# Fitting a nanobody to ribosome-binding factor A

The surface of ribosome-binding factor A that this nanobody covers is made of a helix and a neighboring beta strand. In each trial, the current lead receives one or more changes and the variant is compared with it. Every structure and outcome here reflects how a prediction model sees the interface, and none was measured in a lab.

The target: MTKTQKQRDKHIRLALTNACEAIKESVIGFDYLTHTIDLNNEANTLKVQCYFNDDIALESAKPQLNELTNIILKELTSIKLNAKPAHISFSAN

The starting nanobody: QVQLQESGGGLVQPGGSLRLSCAASGFTSSSYTDSWVRQAPGKGLEVVSDILSGGSPEYYADSVRGRFTISRDNAKNTLYLQMNSLKPEDTAVYYCAKTPENHYGYKFDYRGPGTQVTVSS

Predicted structure:
């Protein structure tokens, strides 16, 4: 990675760390999240996968999924990464 | 084969110091976040500190901030925890863990067998 890509990578990781902490405070049964991205095509390749402990936890969280999506999008927008809800998914482990 | 091995634990008096090491082997080219986690008797796992593959940023739990220092030697594939000003509350089994980068939360994919740290008069 270039110096600029290393800096961008760090900003993305910090934004998703902040989002993860906010999600843990907002919903019961959240486990972890992951991301993949091509730094040369961020807006089109970003994928954020959120995982709940089990199917029961995911089902209980369904009324809040739009809120969780907005938590993640807000952190990404703060670093000028304009993602869409379609880039964010929710699953059970 | 992927392996993590902690060392450097032992019995120390309050106010003492220890340096833990974690030797890693068998990991492929994937980038990992390295962590020290501990489990005190009768308690759950607590993340003590973590460090990204690039050596920054560092995280410290409030209970150890200012007393513990995480470091990594990438050439030796070895993670360290310098523990100063130890307290009885620091008594625990300490584990090193590696989580693939791009993962956020406390789920650890790989963890060593641990090293016992006992702080007692």
């Amino acid at each position: 990675m270039t110096k600029t890509q290393k800096q961008r990578d760090k900003h993305i990781r910090l934004a998703l760390t902040n989002a993860c902490e906010a999600i843990k405070e907002s919903v019961i049964g959240f486990d972890y999240l992951t991301h993949t991205i091509d730094l040369n095509n961020e807006a089109n390749t970003l994928k954020v996968q959120c995982y709940f402990n089990d199917d029961i936890a995911l089902e209980s969280a369904k009324p809040q999924l739009n809120e969780l999506t907005n938590i993640i999008l807000k952190e990404l927008t703060s670093i000028k990464l304009n993602a869409k809800p379609a880039h964010i998914s929710f699953s059970a482990n | 084969q992927v392996q993590l091995q902690e060392s450097g634990g032992g019995l120390v008096q309050p106010g003492g110091s220890l340096r833990l090491s974690c030797a890693a082997s068998g990991f492929t080219s994937s980038s990992y976040t390295d962590s020290w986690v501990r489990q005190a008797p009768g308690k759950g796992l607590e993340v003590v500190s973590d460090i990204l593959s690039g050596g920054s940023p560092e995280y410290y739990a409030d209970s150890v901030r200012g007393r513990f220092t995480i470091s990594r030697d990438n050439a030796k594939n070895t993670l360290y925890l310098q523990m100063n000003s130890l307290k009885p509350e620091d008594t625990a089994v300490y584990y090193c863990a590696k989580t693939p980068e791009n993962h956020y939360g406390y789920k650890f994919d790989y963890r060593g067998p641990g090293t016992q740290v006992t702080v007692s008069s």

Residues are numbered sequentially along each chain, without an antibody numbering scheme. The starting design is not placed on the target with any confidence.

## CDR2 and CDR3 along the helix

What does E58I, in the binder's CDR2 loop, do to the starting design? It ranks better and becomes the current lead. The nanobody now has a defined pose, with I58 resting against the target's K10. Lysine has a long hydrocarbon stem beneath its charge, and isoleucine plausibly suits that stem better than glutamate does.

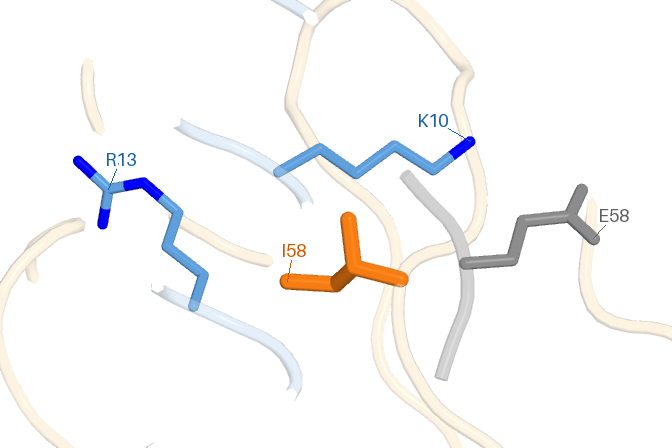
E58I near target K10 and R13, with the old binder laid onto the new pose, the old side chain gray, the new one orange and target residues blue. These views use one predicted model apiece and draw its polar contacts as dashes; only those that persist from model to model count as bonds in the text.

How does Y104Q, in CDR3, fare? It ranks far worse. In the lead, Y104 lies between the target's helix (R13, L16, T17, C20) and strand (L33, H35). It also hydrogen-bonds to H35 and pairs its backbone with that of L33. Glutamine can form hydrogen bonds but lacks the broad ring, which may be why the variant has no reliable pose.

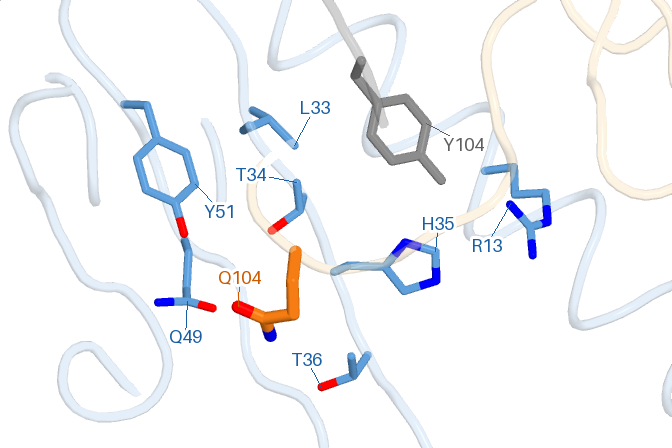
Y104Q overlaid on the earlier pose, near target R13, L33, T34 and H35.

What about the same swap in CDR2, Y59Q? This trial ranks worse. Y59 lies against the target's T17 and E21, whereas glutamine only grazes L14 and T17. Some CDR3 contacts go too, including binder K107 against target Y32, so the ring may help steady the whole nanobody.

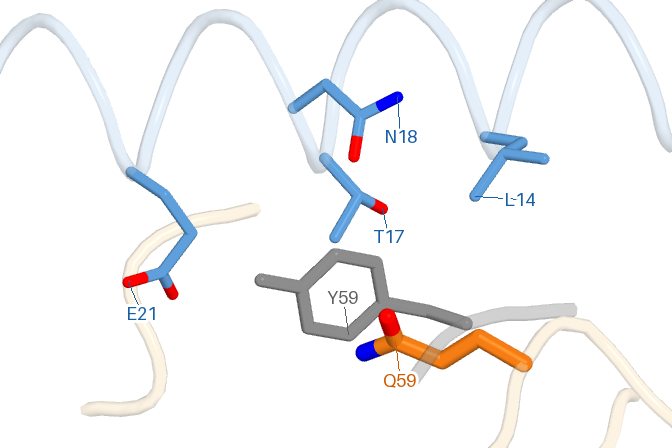
Y59Q beside target L14, T17, N18 and E21.

## CDR3 between helix and strand

What happens with N102L/Y104I? The pair ranks far worse. The binder's N102 normally hydrogen-bonds to target R13 and the backbone of H35, close to where Y104 sits. With aliphatic side chains at both positions, the model cannot place the nanobody confidently, and the trial does not separate the effects of the two changes.

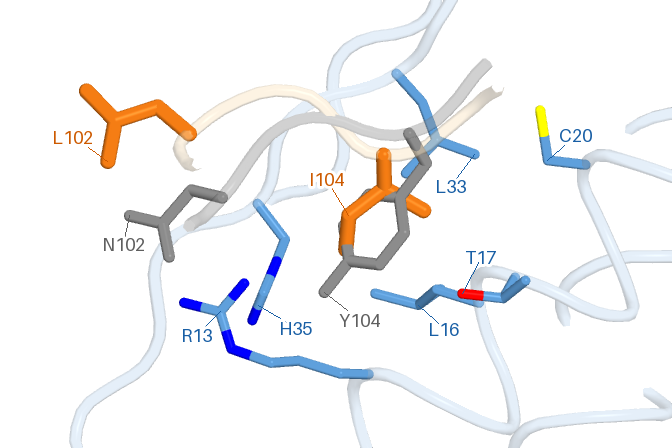
N102L/Y104I with target R13, L16, T17, C20, L33 and H35.

Where does Y104E land? It ranks far worse than the lead. Glutamate could in principle pair with the target's R13, but no dependable pose emerges. A charge is probably unwelcome beside the target's nonpolar L16, C20 and L33.

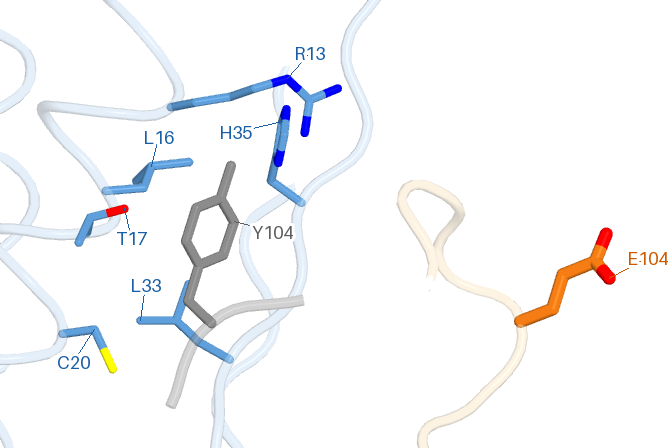
Y104E overlaid on the earlier pose, among target R13, L16, C20 and L33.

And G105F, one position along? This change ranks far worse. G105 brushes the target's C20, K24, D31 and Y32, while the phenylalanine variant has no settled pose. Light contact need not mean spare room: glycine may fit here because it has no side chain.

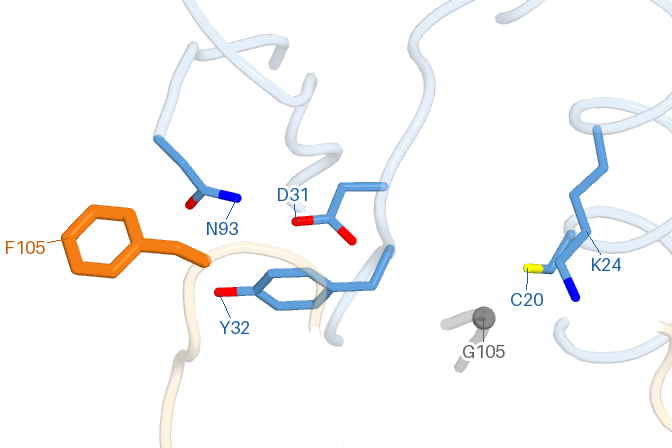
G105F overlaid on the earlier pose, near target C20, K24, D31 and Y32.

How does Y104H/K107W compare with the lead? It ranks far worse. A smaller, more polar ring replaces Y104, tryptophan replaces a lysine that leans on target Y32, and the placement becomes uncertain. Either change, or both, could be responsible.

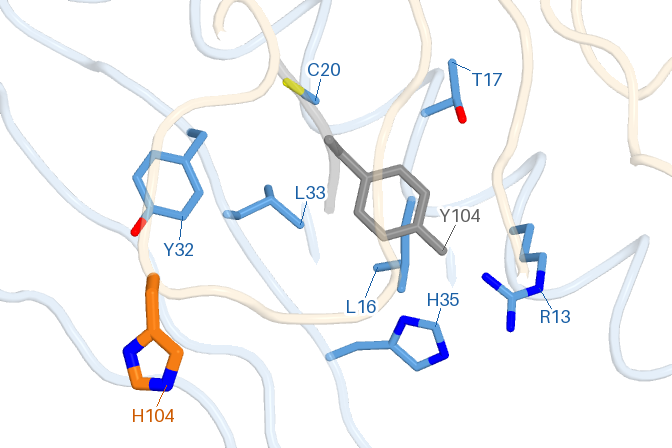
Y104H overlaid on the earlier pose, near target R13, Y32, L33 and H35.

What comes of G105Y? The variant ranks far worse. As with phenylalanine, glycine's light contacts give way to an unresolved pose. The ring may crowd the target, or the loop may need a backbone shape that glycine adopts most easily.

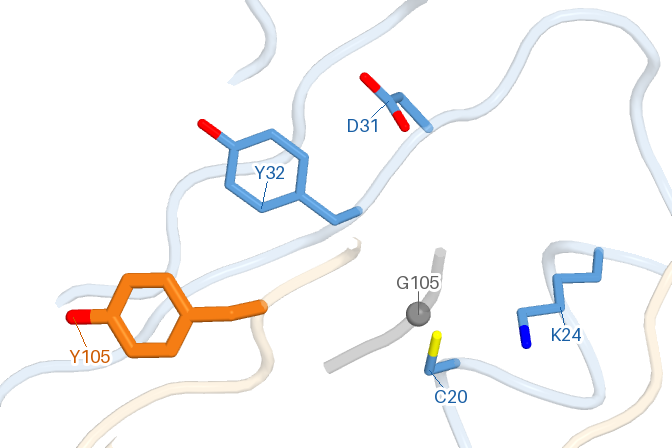
G105Y overlaid on the earlier pose, near target C20, K24, D31 and Y32.

## The helix face and the strand edge

Back in CDR2, what does Y59W do? It ranks about the same, so the lead keeps tyrosine. Tryptophan still covers the target's T17 and E21, reaches L14 and hydrogen-bonds to N18. Meanwhile, binder E101 and N102 lose hydrogen bonds to target R13 and H35, respectively, and the gains and losses may cancel.

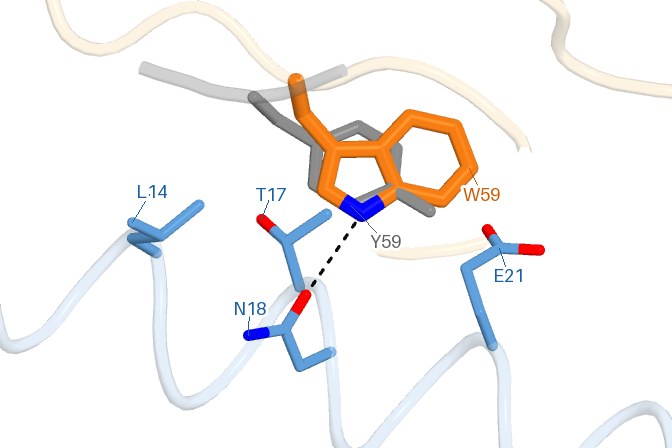
Y59W beside target L14, T17, N18 and E21.

What is the effect of Y106N in CDR3? It ranks better and joins E58I in the current lead. Y106 rests on the target's K24, whereas N106 makes a backbone-to-backbone hydrogen bond with D31. The binder's framework residue L45 gains a backbone hydrogen bond to K24, though E101 loses its bond to R13. The smaller side chain perhaps lets the loop settle against the strand.

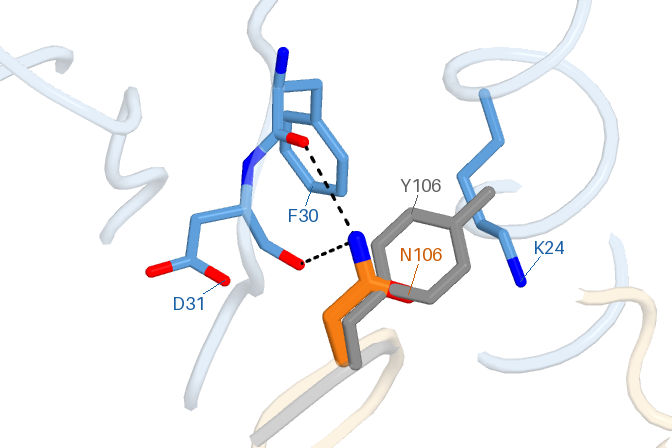
Y106N beside target K24, F30 and D31.

How does the design respond to L52Q/N106W? It ranks far worse. Binder Q52 skims target D9, K10 and R13, where leucine skims only R13. W106 keeps the backbone bond to target D31 and presses on K24, but framework residues L45 and V47 lose contacts with K24 and E21. Bulk at 106 may displace the framework, although the trial cannot single out either change.

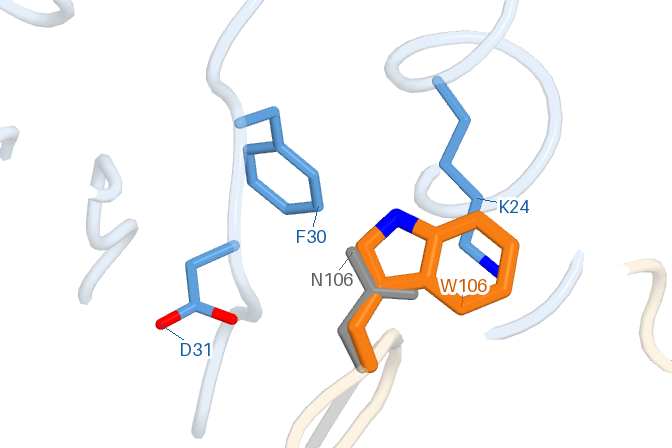
N106W beside target K24, F30 and D31.

## CDR2 and its neighbors on the helix

What follows from G54D/I58T? The pair ranks better, and both changes enter the current lead. Position 54 makes no lasting contact before or after, and T58 lies against target K10 and R13 just as I58 does. Nearby, binder L52 now packs against R13, and S56 against K10. A negative charge may suit this basic patch, but the contacts do not reveal which change helps.

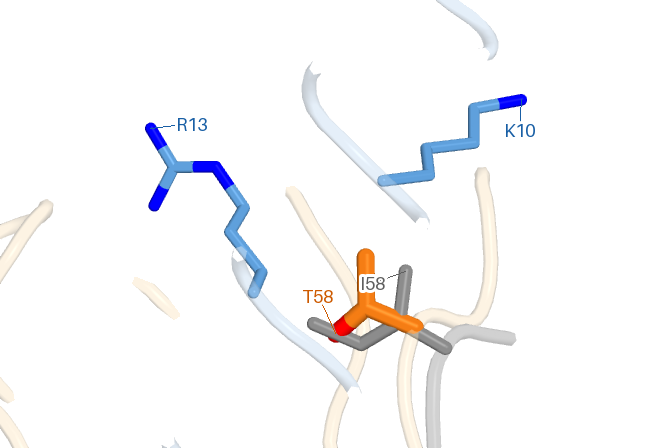
I58T beside target K10 and R13.

Where does Y59M/H103I leave the design? It ranks far worse. In this lead, Y59 spans the target's L14, T17 and N18, while methionine meets E21 instead. H103 touches target Y32 and T34, and isoleucine keeps only Y32. The framework also loses its contacts with E21 and K24. Both rings may matter, but their shares cannot be separated.

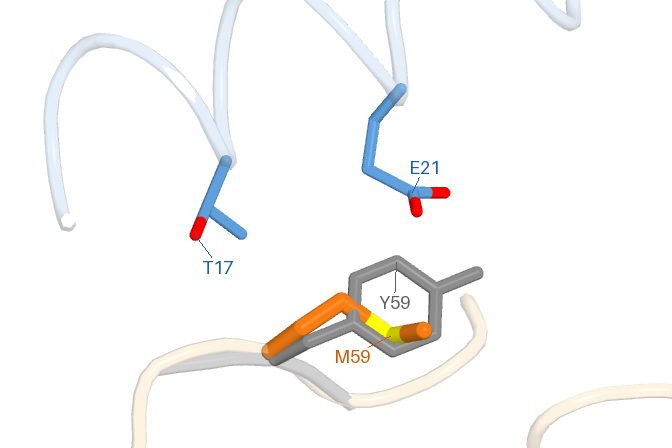
Y59M near target T17 and E21, with the old binder laid onto the new pose.

What about L52D? This change ranks far worse. Leucine packs against the target's R13, which aspartate hardly reaches despite its opposite charge. Binder S56 and T58 also lose packing against K10 and R13, respectively. Position 52 seems to need nonpolar surface against the arginine more than a complementary charge.

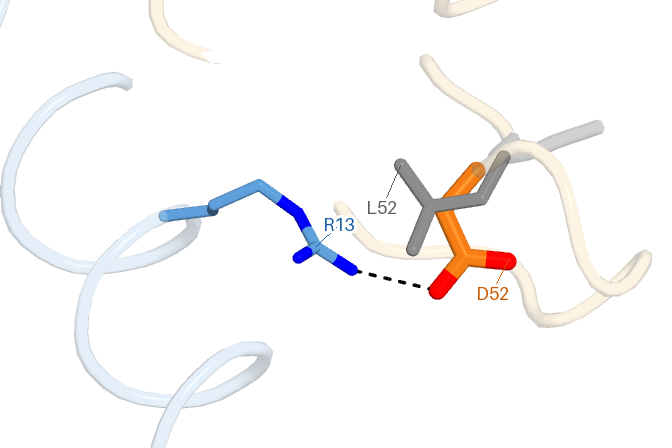
L52D beside target R13.

## CDR3 along the strand

How does N106R turn out? It ranks far worse than the lead. N106 hydrogen-bonds to the backbone of target D31, while arginine merely brushes that residue, and the framework's hydrogen bonds to E21 and K24 disappear. A long, positive side chain may sit poorly beside the target's K24.

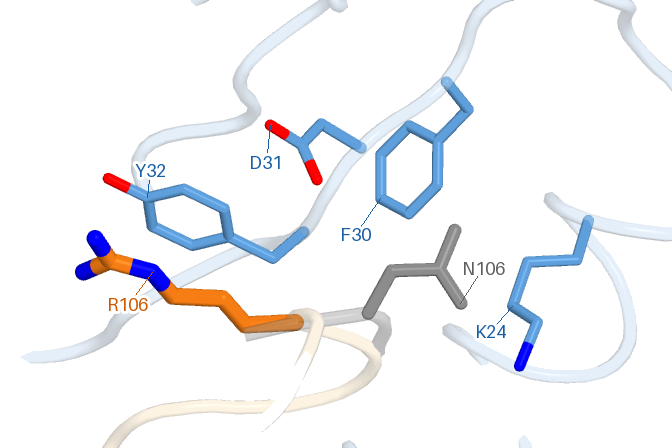
N106R beside target K24, F30, D31 and Y32.

What does Y104K bring? The variant ranks far worse. Tyrosine's contacts across helix and strand give way to an uncertain placement. As with glutamate, a flexible, charged side chain seems a poor substitute for the ring.

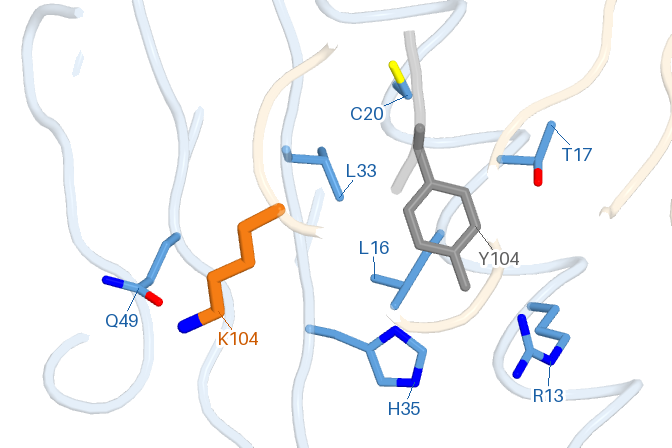
Y104K overlaid on the earlier pose, among target R13, L16, L33 and H35.

And Y104F? It ranks about level with the lead, which keeps tyrosine. Phenylalanine still packs against target R13, L16, L33 and H35 and retains the backbone bond to L33. Losing the hydrogen bond to H35 and the contacts with T17 and C20 costs little, which suggests that the ring matters more than its hydroxyl.

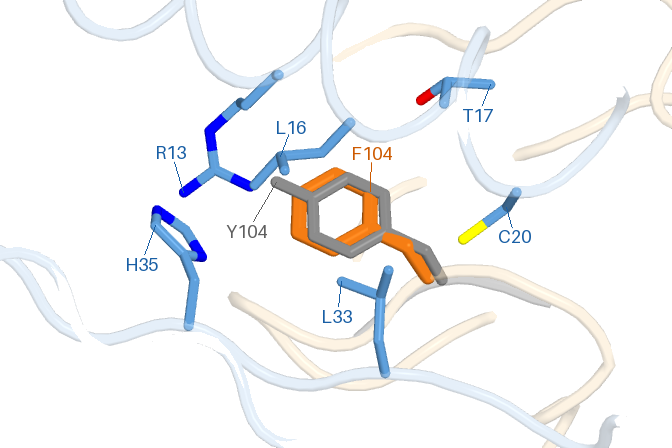
Y104F among target R13, L16, T17, C20, L33 and H35.

What happens with G105R? It ranks far worse. Arginine, like glycine, only grazes the target's C20, K24, D31 and Y32, so the contacts do not explain the drop. Taken with G105F and G105Y, the result suggests that the loop depends on glycine's small size or backbone freedom.

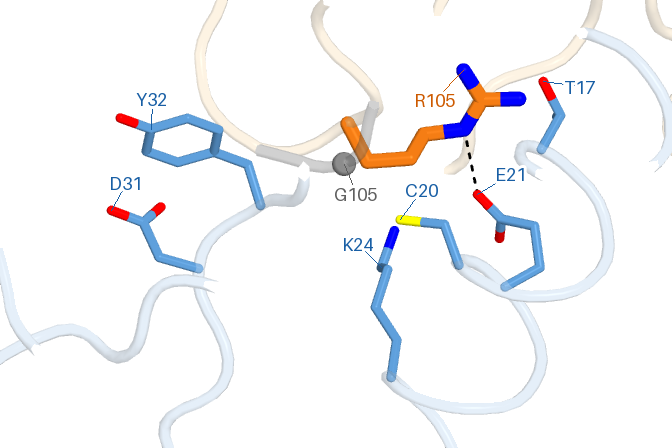
G105R near target C20, K24, D31 and Y32.

## The whole interface

The best design is the lead produced by G54D/I58T. It differs from the start by G54D/E58T/Y106N, ranks far better than the start and has a confidently predicted interface.

Its sequence: QVQLQESGGGLVQPGGSLRLSCAASGFTSSSYTDSWVRQAPGKGLEVVSDILSDGSPTYYADSVRGRFTISRDNAKNTLYLQMNSLKPEDTAVYYCAKTPENHYGNKFDYRGPGTQVTVSS

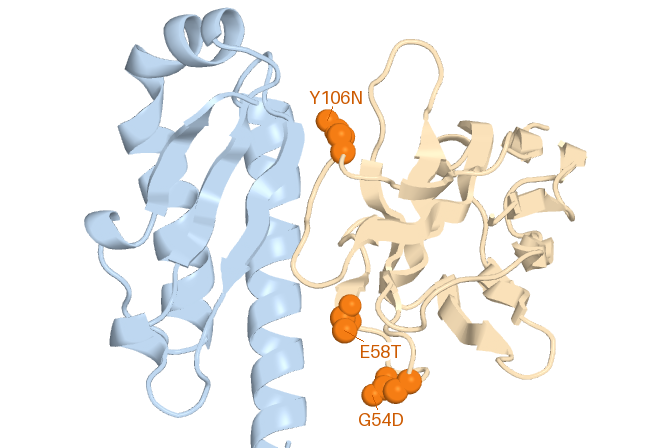
The final complex, with the target pale blue, the binder pale orange and the side chains that differ from the start as orange spheres.

In CDR3, the predictions favor tyrosine or phenylalanine at binder position 104, bridging the target's helix and strand, followed by glycine at 105 and a compact asparagine at 106. The backbones of binder N102, Y104 and N106 pair with those of target H35, L33 and D31, while H103 and K107 lean on target Y32.

Along the helix, they favor tyrosine or tryptophan at binder position 59, leucine at 52 against target R13, and an uncharged, branched threonine or isoleucine at 58 against target K10. Framework residues L45 and V47 extend the interface to target K24 and E21.

The changes to avoid, by these predictions, are a charged or non-aromatic residue at 104, a large side chain at 105, arginine at 106, aspartate at 52 and loss of the ring at 59.